Antibody design against a PemK/MazF family toxin

A lysine on a helix near the target's C-terminus stands out at this site, with a glutamate beside it and hydrophobic strand residues nearby. The target is a type II toxin-antitoxin system PemK/MazF family toxin from a Campylobacteraceae bacterium. The binder is an antibody Fv, with heavy (HC) and light (LC) chains each numbered sequentially. All structures and binding outcomes here come from computation, and none has been measured.

Target sequence: MKRIEQGDIYLVNFGRKYNSEIGKIRPAVIVQHDMLNRTLPHVRYKGVLVVPLTTDDVITEYKITVSKRENLHKDSFIIANWICTIDYTHILFEKGRLTKLRAQEIEELKKRICALM

Starting design: VH: DVQLQESGPSLVKPSQTLSLTCSVTGDSITNNGGSWIRKFPGNRLEYMGFVPNETVIIYNPSLKSRISITRDTSKNQYYLDLNSVTTEDTATYYCANRPERYWGQGTLVTVSA VL: DIVLTQSPATLSVTPGNSVSLSCRASQSVYNLLHWYQQKSHESPRLLIKYASTLESGIPSRFSGSGSGTDFTLSINSVETEDFGMYFCQQTHTTVHTFGGGTKLEIK

Folding the sequences together gives this model.
Amino acid sequence: MKRIEQGDIYLVNFGRKYNSEIGKIRPAVIVQHDMLNRTLPHVRYKGVLVVPLTTDDVITEYKITVSKRENLHKDSFIIANWICTIDYTHILFEKGRLTKLRAQEIEELKKRICALM
Amino acid sequence: DVQLQESGPSLVKPSQTLSLTCSVTGDSITNNGGSWIRKFPGNRLEYMGFVPNETVIIYNPSLKSRISITRDTSKNQYYLDLNSVTTEDTATYYCANRPERYWGQGTLVTVSA
Amino acid sequence: DIVLTQSPATLSVTPGNSVSLSCRASQSVYNLLHWYQQKSHESPRLLIKYASTLESGIPSRFSGSGSGTDFTLSINSVETEDFGMYFCQQTHTTVHTFGGGTKLEIK
Repeated sequence: MKRIEQGDIYLVNFGRKYNSEIGKIRPAVIVQHDMLNRTLPHVRYKGVLVVPLTTDDVITEYKITVSKRENLHKDSFIIANWICTIDYTHILFEKGRLTKLRAQEIEELKKRICALM
Repeated sequence: DVQLQESGPSLVKPSQTLSLTCSVTGDSITNNGGSWIRKFPGNRLEYMGFVPNETVIIYNPSLKSRISITRDTSKNQYYLDLNSVTTEDTATYYCANRPERYWGQGTLVTVSA
Repeated sequence: DIVLTQSPATLSVTPGNSVSLSCRASQSVYNLLHWYQQKSHESPRLLIKYASTLESGIPSRFSGSGSGTDFTLSINSVETEDFGMYFCQQTHTTVHTFGGGTKLEIK
């Protein structure tokens, strides 16, 4: 079972994903703590907390800019309150890890998420 | 029933740009990614790249300076442009999606003077 | 780049016998290793995904095993329609790579 880490950015199928169904594929960042990521092989329900990336420059104080980089063709944004849970099997591991947030970006994202509560 | 069909020229001269189209029927490409793969003489396969949406584009680094993969969701098509071709780019070119479950029939492109 | 080495390059078999095809990765690809069949004048066909998951519509005589760096495709009781090329592919990295292939031919 491939390990995921906080700050990893993968392609995720946001929708029912089967060879007979059309899903929506978007880049998303893994936001949950690595302790939770390490337990995934041992739990029945493999939910993963993520935030999708968007190129839509939404005006909000909960926005983090992710500058374009390898595999991200355009500047992207993480809108902290768009956080959601997806099933581990919806991560498109067969397309590889696109990139990973820098440590400063991860810390800023955590602050924005905490500020929602 | 998903079907993919490659189209484009079968002969391209060295230094020119190879341009191919992948037409998809039976599925909308709006929510799916498309891949381009080529098979050289001698049965060697090479993954060229993948375009899932407007944000993410994955290119094989060996082709990065010469390759462009795009799509037009209104026409339900993927496109491949490969610049500055040489005879070493002679291959059968395939498009595939979902991700590599459905393949086109392939189109042989010969690069020669 | 992750290099996939397939062996043997050619495998001759009498229909009805079983065979195993090897794929070895230059570094761990976890279970992100897939197997394709390609017959003459046809497009590649996905057989096995994630090392051991049989793709829908593929006969149960095909199976895959392994993880990390060593992978095997097994064909139990080879049938005449099984002759052709077999390729492994890793998708652990964004730069996918294929093995050089094994040709399965009639003995």

Initially, that lysine, target K95, forms a salt bridge with HC E100 and hydrogen bonds with HC S35 and Y47. HC CDR-H2 covers target L11, P27 and L98, while the LC meets target K2, F93 and E94. Each round mutates the best design so far, called the template.

Round 1 tries HC E54->D in CDR-H2, where the glutamate only grazes target K74. Computed binding goes down. The variant has no reliable pose, and so faint an original contact does little to explain the loss.

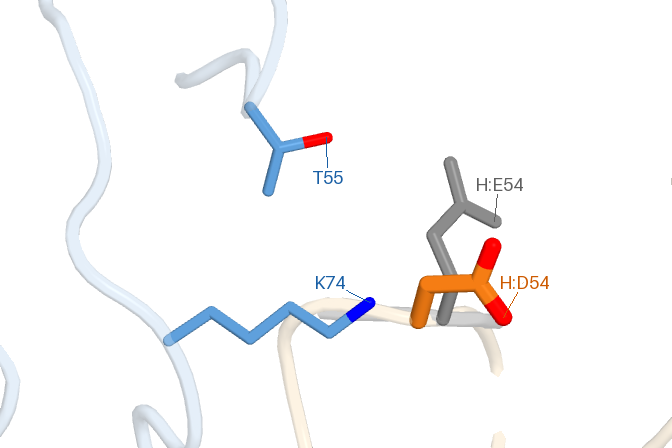
HC E54->D near target T55 and K74, with the old side chain gray, the new one orange and target residues blue. Throughout, dashed lines are the polar contacts of just the one model drawn; a bond that most other predictions lack is treated as absent in the text.

Round 2 tests HC N53->D, replacing a CDR-H2 asparagine that hydrogen bonds to the backbone of target I25. The modelled interface deteriorates, and the antibody cannot be placed with confidence. Aspartate lacks the amide's hydrogen bond donor, which may matter in this pose.

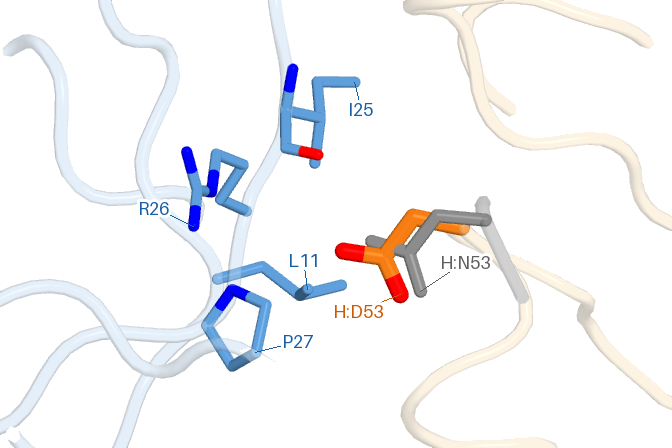
HC N53->D, overlaid on the earlier pose, near target L11, I25, R26 and P27.

In round 3, LC Y50->G removes a CDR-L2 tyrosine that hydrogen bonds to target E94. This is predicted to diminish binding. No dependable pose emerges, plausibly because glycine offers the glutamate neither a hydroxyl nor a ring to rest against.

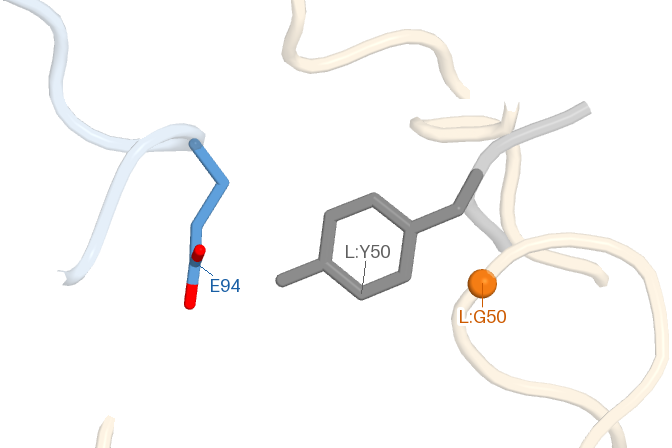
LC Y50->G beside target E94.

Round 4 makes HC P99->D in CDR-H3, where proline rests against target E94 and K95. Computed binding goes up sharply, and this becomes the template. The aspartate itself holds no consistent target contact. Instead, HC R98 gains a backbone hydrogen bond to target K95, HC I57 pairs backbones with target N71, and LC Y30 reaches target K2. HC Y47 and LC H96 lose contacts with target K95, and HC F50 with target L11. Removing proline's constraint may let the loop, and the whole antibody, settle differently.

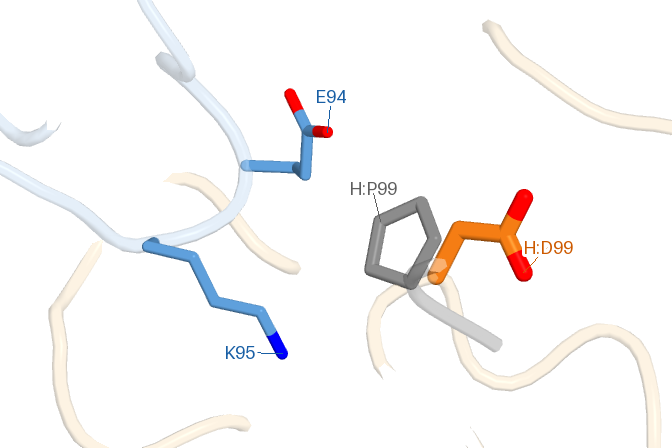
HC P99->D near target E94 and K95.

Round 5 combines HC T55->I + LC Y30->D. The CDR-H2 threonine touches target T55 and pairs backbones with target H73, while the CDR-L1 tyrosine lies against target K2. Predicted binding is essentially unchanged, so the template stays. Isoleucine keeps the pairing and adds packing that includes target P27 and L53, and aspartate forms a salt bridge with target K2. Those gains may be offset, since HC I58 leaves target L98 and LC H92 loses its backbone bond to target K2.

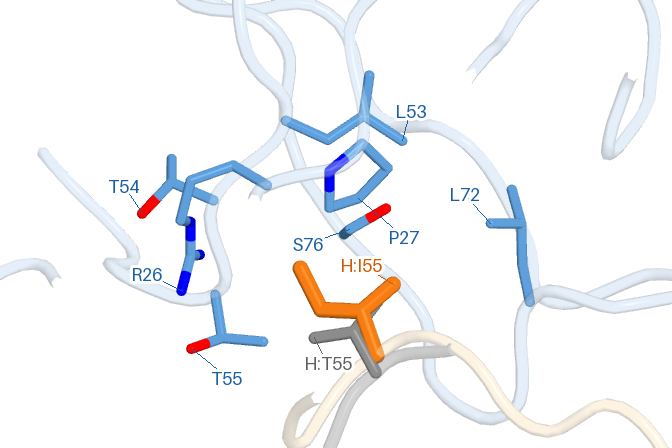
HC T55->I among target P27, L53, T54, T55 and S76.

Round 6 repeats HC N53->D, with the asparagine now only brushing target I25 and P27. This time computed binding holds level. Aspartate barely reaches target I25. The hydrogen bond at stake in round 2 is already absent from this template, which probably explains the difference.

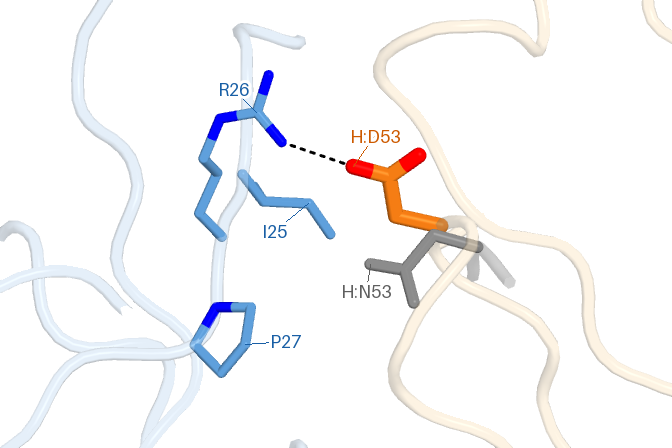
HC N53->D near target I25, R26 and P27.

Round 7 pairs HC N31->A + HC I58->F. The CDR-H1 asparagine skims target I22 through I25, and the CDR-H2 isoleucine sits on target L98. The pair is expected to reduce affinity greatly and yields no trustworthy pose. A ring may crowd target L98, but either mutation could be responsible.

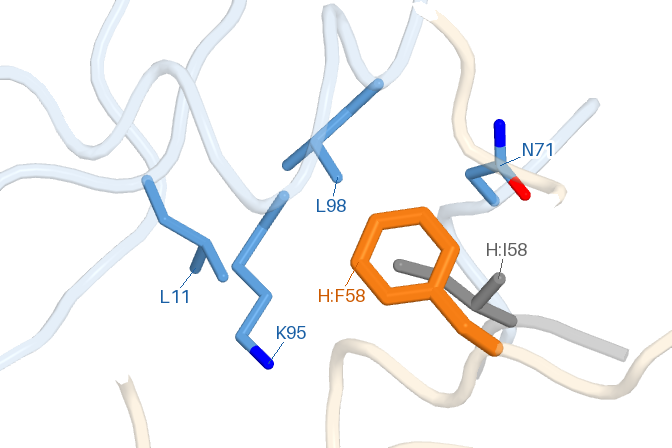
HC I58->F near target L11, N71, K95 and L98.

Round 8 introduces LC T91->V in CDR-L3, where threonine leans on target E94. The modelled interface is about as good as before, and the template is kept. The similarly shaped valine makes the same contact, suggesting that the hydroxyl is dispensable.

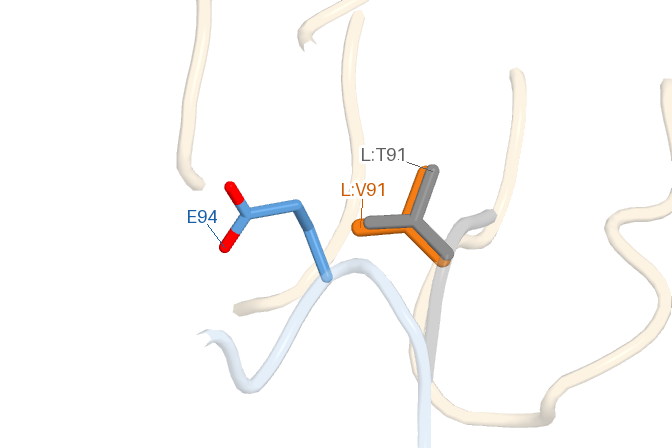
LC T91->V beside target E94.

Round 9 tries HC T55->V, again at the threonine that meets target T55 and H73. No clear change in binding is predicted. Valine preserves the backbone pairing and adds contact with target P27 and K74, while HC N31 settles against target K24. The main chain seems to matter most here.

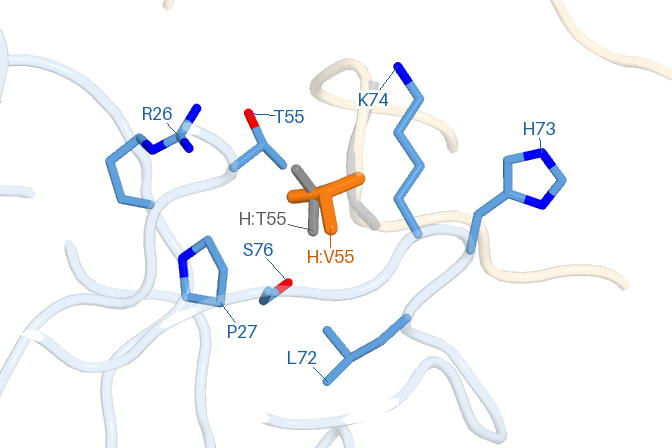
HC T55->V among target P27, T55, H73 and K74.

In round 10, HC S35->W replaces a CDR-H1 serine that now scarcely touches target K95. The variant underperforms badly in silico. Tryptophan packs against that lysine, but the salt bridge from HC E100 disappears, as do contacts from LC Y30 and H92 to target K2. The large ring probably intrudes on space the lysine needs.

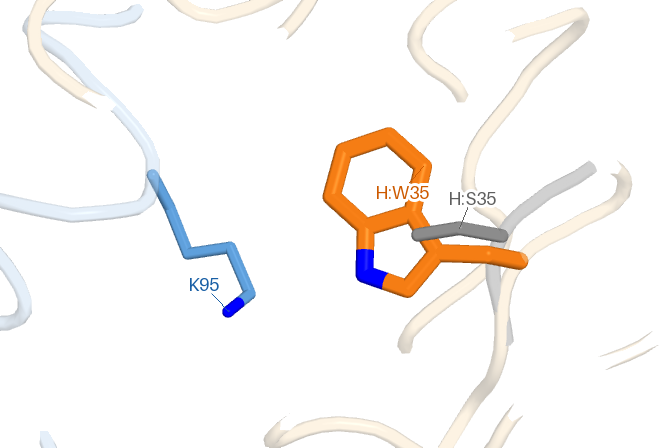
HC S35->W beside target K95.

Round 11 tests LC T93->P in CDR-L3, at a threonine in marginal contact with target G96. Computed binding drops steeply. With no credible pose the cause is uncertain, though proline could distort the backbone next to LC H92, which binds target K2.

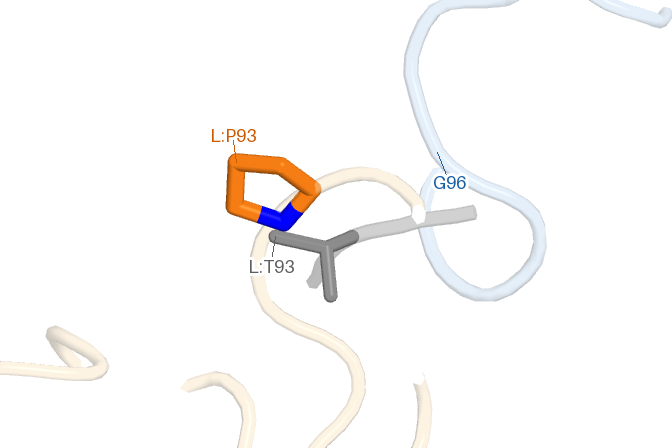
LC T93->P near target G96.

Round 12 joins HC P52->F + LC T91->V, changing a CDR-H2 proline on target L11 and the threonine on target E94. The modelled interface improves, and both mutations enter the template. Phenylalanine spans target L11 and I25, and valine stays on target E94. HC N31 gains contact with target K24 and a hydrogen bond to the target I25 backbone, and HC T55 reaches target L72, although LC T94 leaves target L98. Since valine alone was neutral in round 8, the ring's wider hydrophobic coverage is the likelier cause.

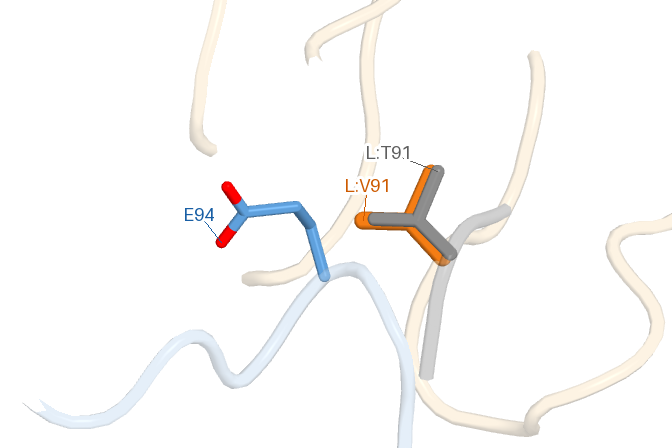
LC T91->V next to target E94.

Round 13 makes HC F50->L in CDR-H2, where the ring now touches both target L11 and K95. The mutation is expected to reduce affinity. Leucine retains only the lysine contact, and HC N31 loses its hold on target K24 and I25. HC D99 gains a salt bridge to target K95 but also approaches the like-charged target E94. Leucine appears too small to span the gap the ring fills.

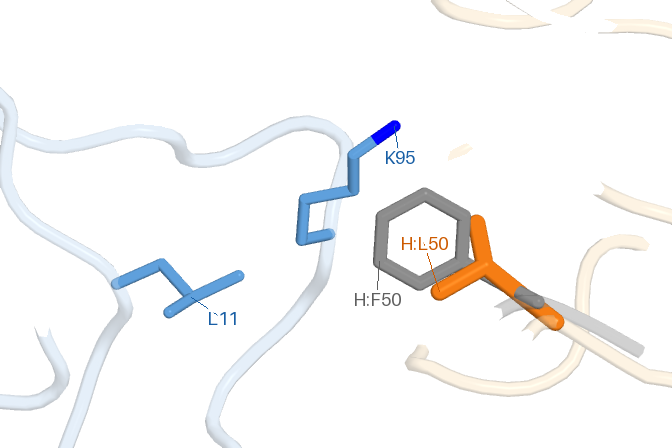
HC F50->L near target L11 and K95.

Round 14 returns to HC T55->V, with threonine now touching target T55, L72 and K74 and still paired with target H73. Computed binding barely moves. Valine gives up target T55 but keeps the rest, again pointing to the backbone's role.

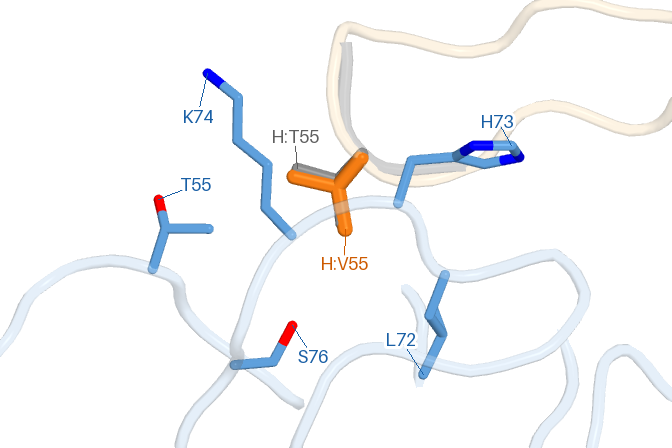
HC T55->V among target T55, L72, H73 and K74.

Round 15 combines HC F50->S + LC L32->E, replacing the ring on target L11 and K95 and a CDR-L1 leucine on target F93. The modelled interface deteriorates severely, leaving no convincing pose. Both mutations put polar groups at hydrophobic contacts, a likely cost that cannot be divided between them.

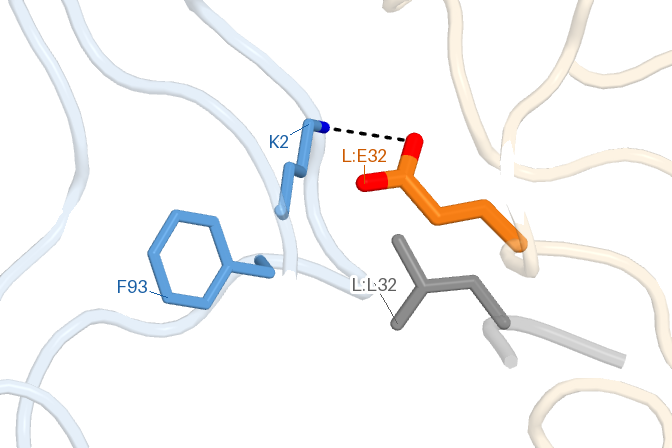
LC L32->E near target K2 and F93.

Round 16 tries LC H92->N + LC T94->P in CDR-L3. Histidine packs against target K2 and hydrogen bonds to it through side chain and backbone, while threonine touches target G96. The variant performs like the template in silico and is not adopted. Asparagine keeps the hydrogen bonding and proline still meets target G96, so the important contacts seem to survive.

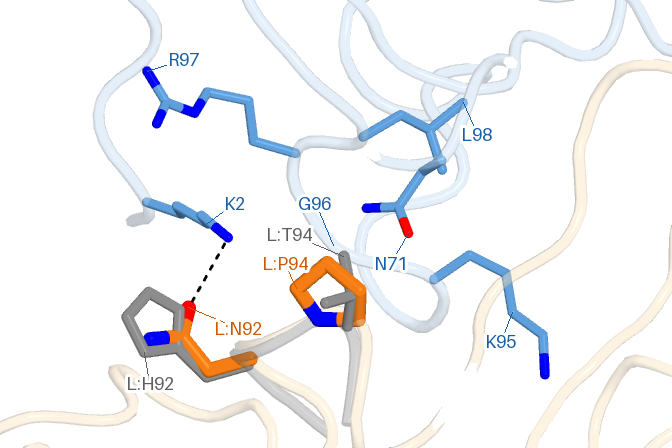
LC H92->N + LC T94->P near target K2, K95, G96 and L98.

Round 17 tests HC F52->K + HC I57->L in CDR-H2. Phenylalanine covers target L11 and I25, while isoleucine packs on target H73 and makes backbone bonds to it and target N71. The pair is predicted to diminish binding heavily, and no reliable pose is found. A charge on the hydrophobic patch is a plausible cause, but leucine's effect is not isolated.

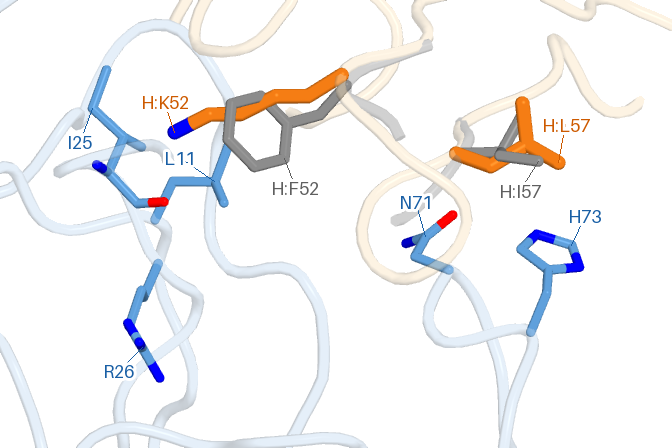
HC F52->K + HC I57->L, overlaid on the earlier pose, near target L11, I25, N71 and H73.

The best design is the round 12 template, carrying HC P52->F + HC P99->D + LC T91->V. Its interface is confidently modelled, and its predicted binding is far better than the starting design's.

Final design: VH: DVQLQESGPSLVKPSQTLSLTCSVTGDSITNNGGSWIRKFPGNRLEYMGFVFNETVIIYNPSLKSRISITRDTSKNQYYLDLNSVTTEDTATYYCANRDERYWGQGTLVTVSA VL: DIVLTQSPATLSVTPGNSVSLSCRASQSVYNLLHWYQQKSHESPRLLIKYASTLESGIPSRFSGSGSGTDFTLSINSVETEDFGMYFCQQVHTTVHTFGGGTKLEIK

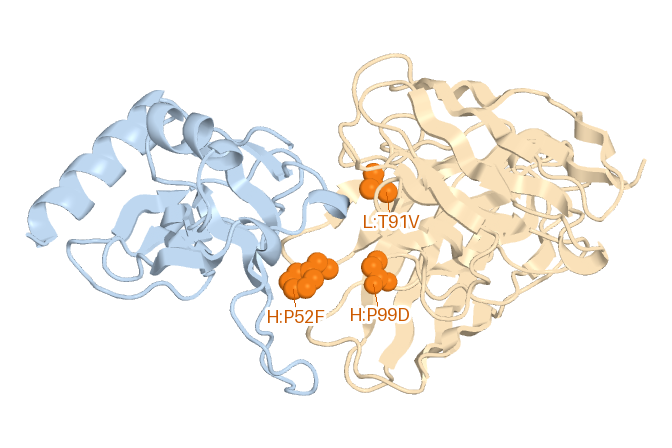
The final complex, with the target pale blue, the binder pale orange and side chains that differ from the start as orange spheres.

The predictions favor aromatic rings at HC 50 and 52 over target L11, I25 and K95, backed by aliphatic HC V56 and I58 on target L98. They favor room around target K95 for its salt bridge with HC E100, and aspartate over proline at HC 99. Around target E94, the best model uses a hydrogen bond from LC Y50 and a salt bridge from HC R98, and it places hydrophobic LC L32 on target F93. HC 55 and 57 supply backbone bonds to target H73 and N71, and LC 92 needs a polar group for target K2 in the variants modelled. Small beta-branched side chains, polar or not, suit HC 55 and LC 91.

The predictions argue against bulk at HC 35, proline at LC 93, shrinking HC F50 or LC Y50, and shortening HC E54. On the weaker evidence of paired mutations, they also argue against polar or charged groups on the hydrophobic contacts.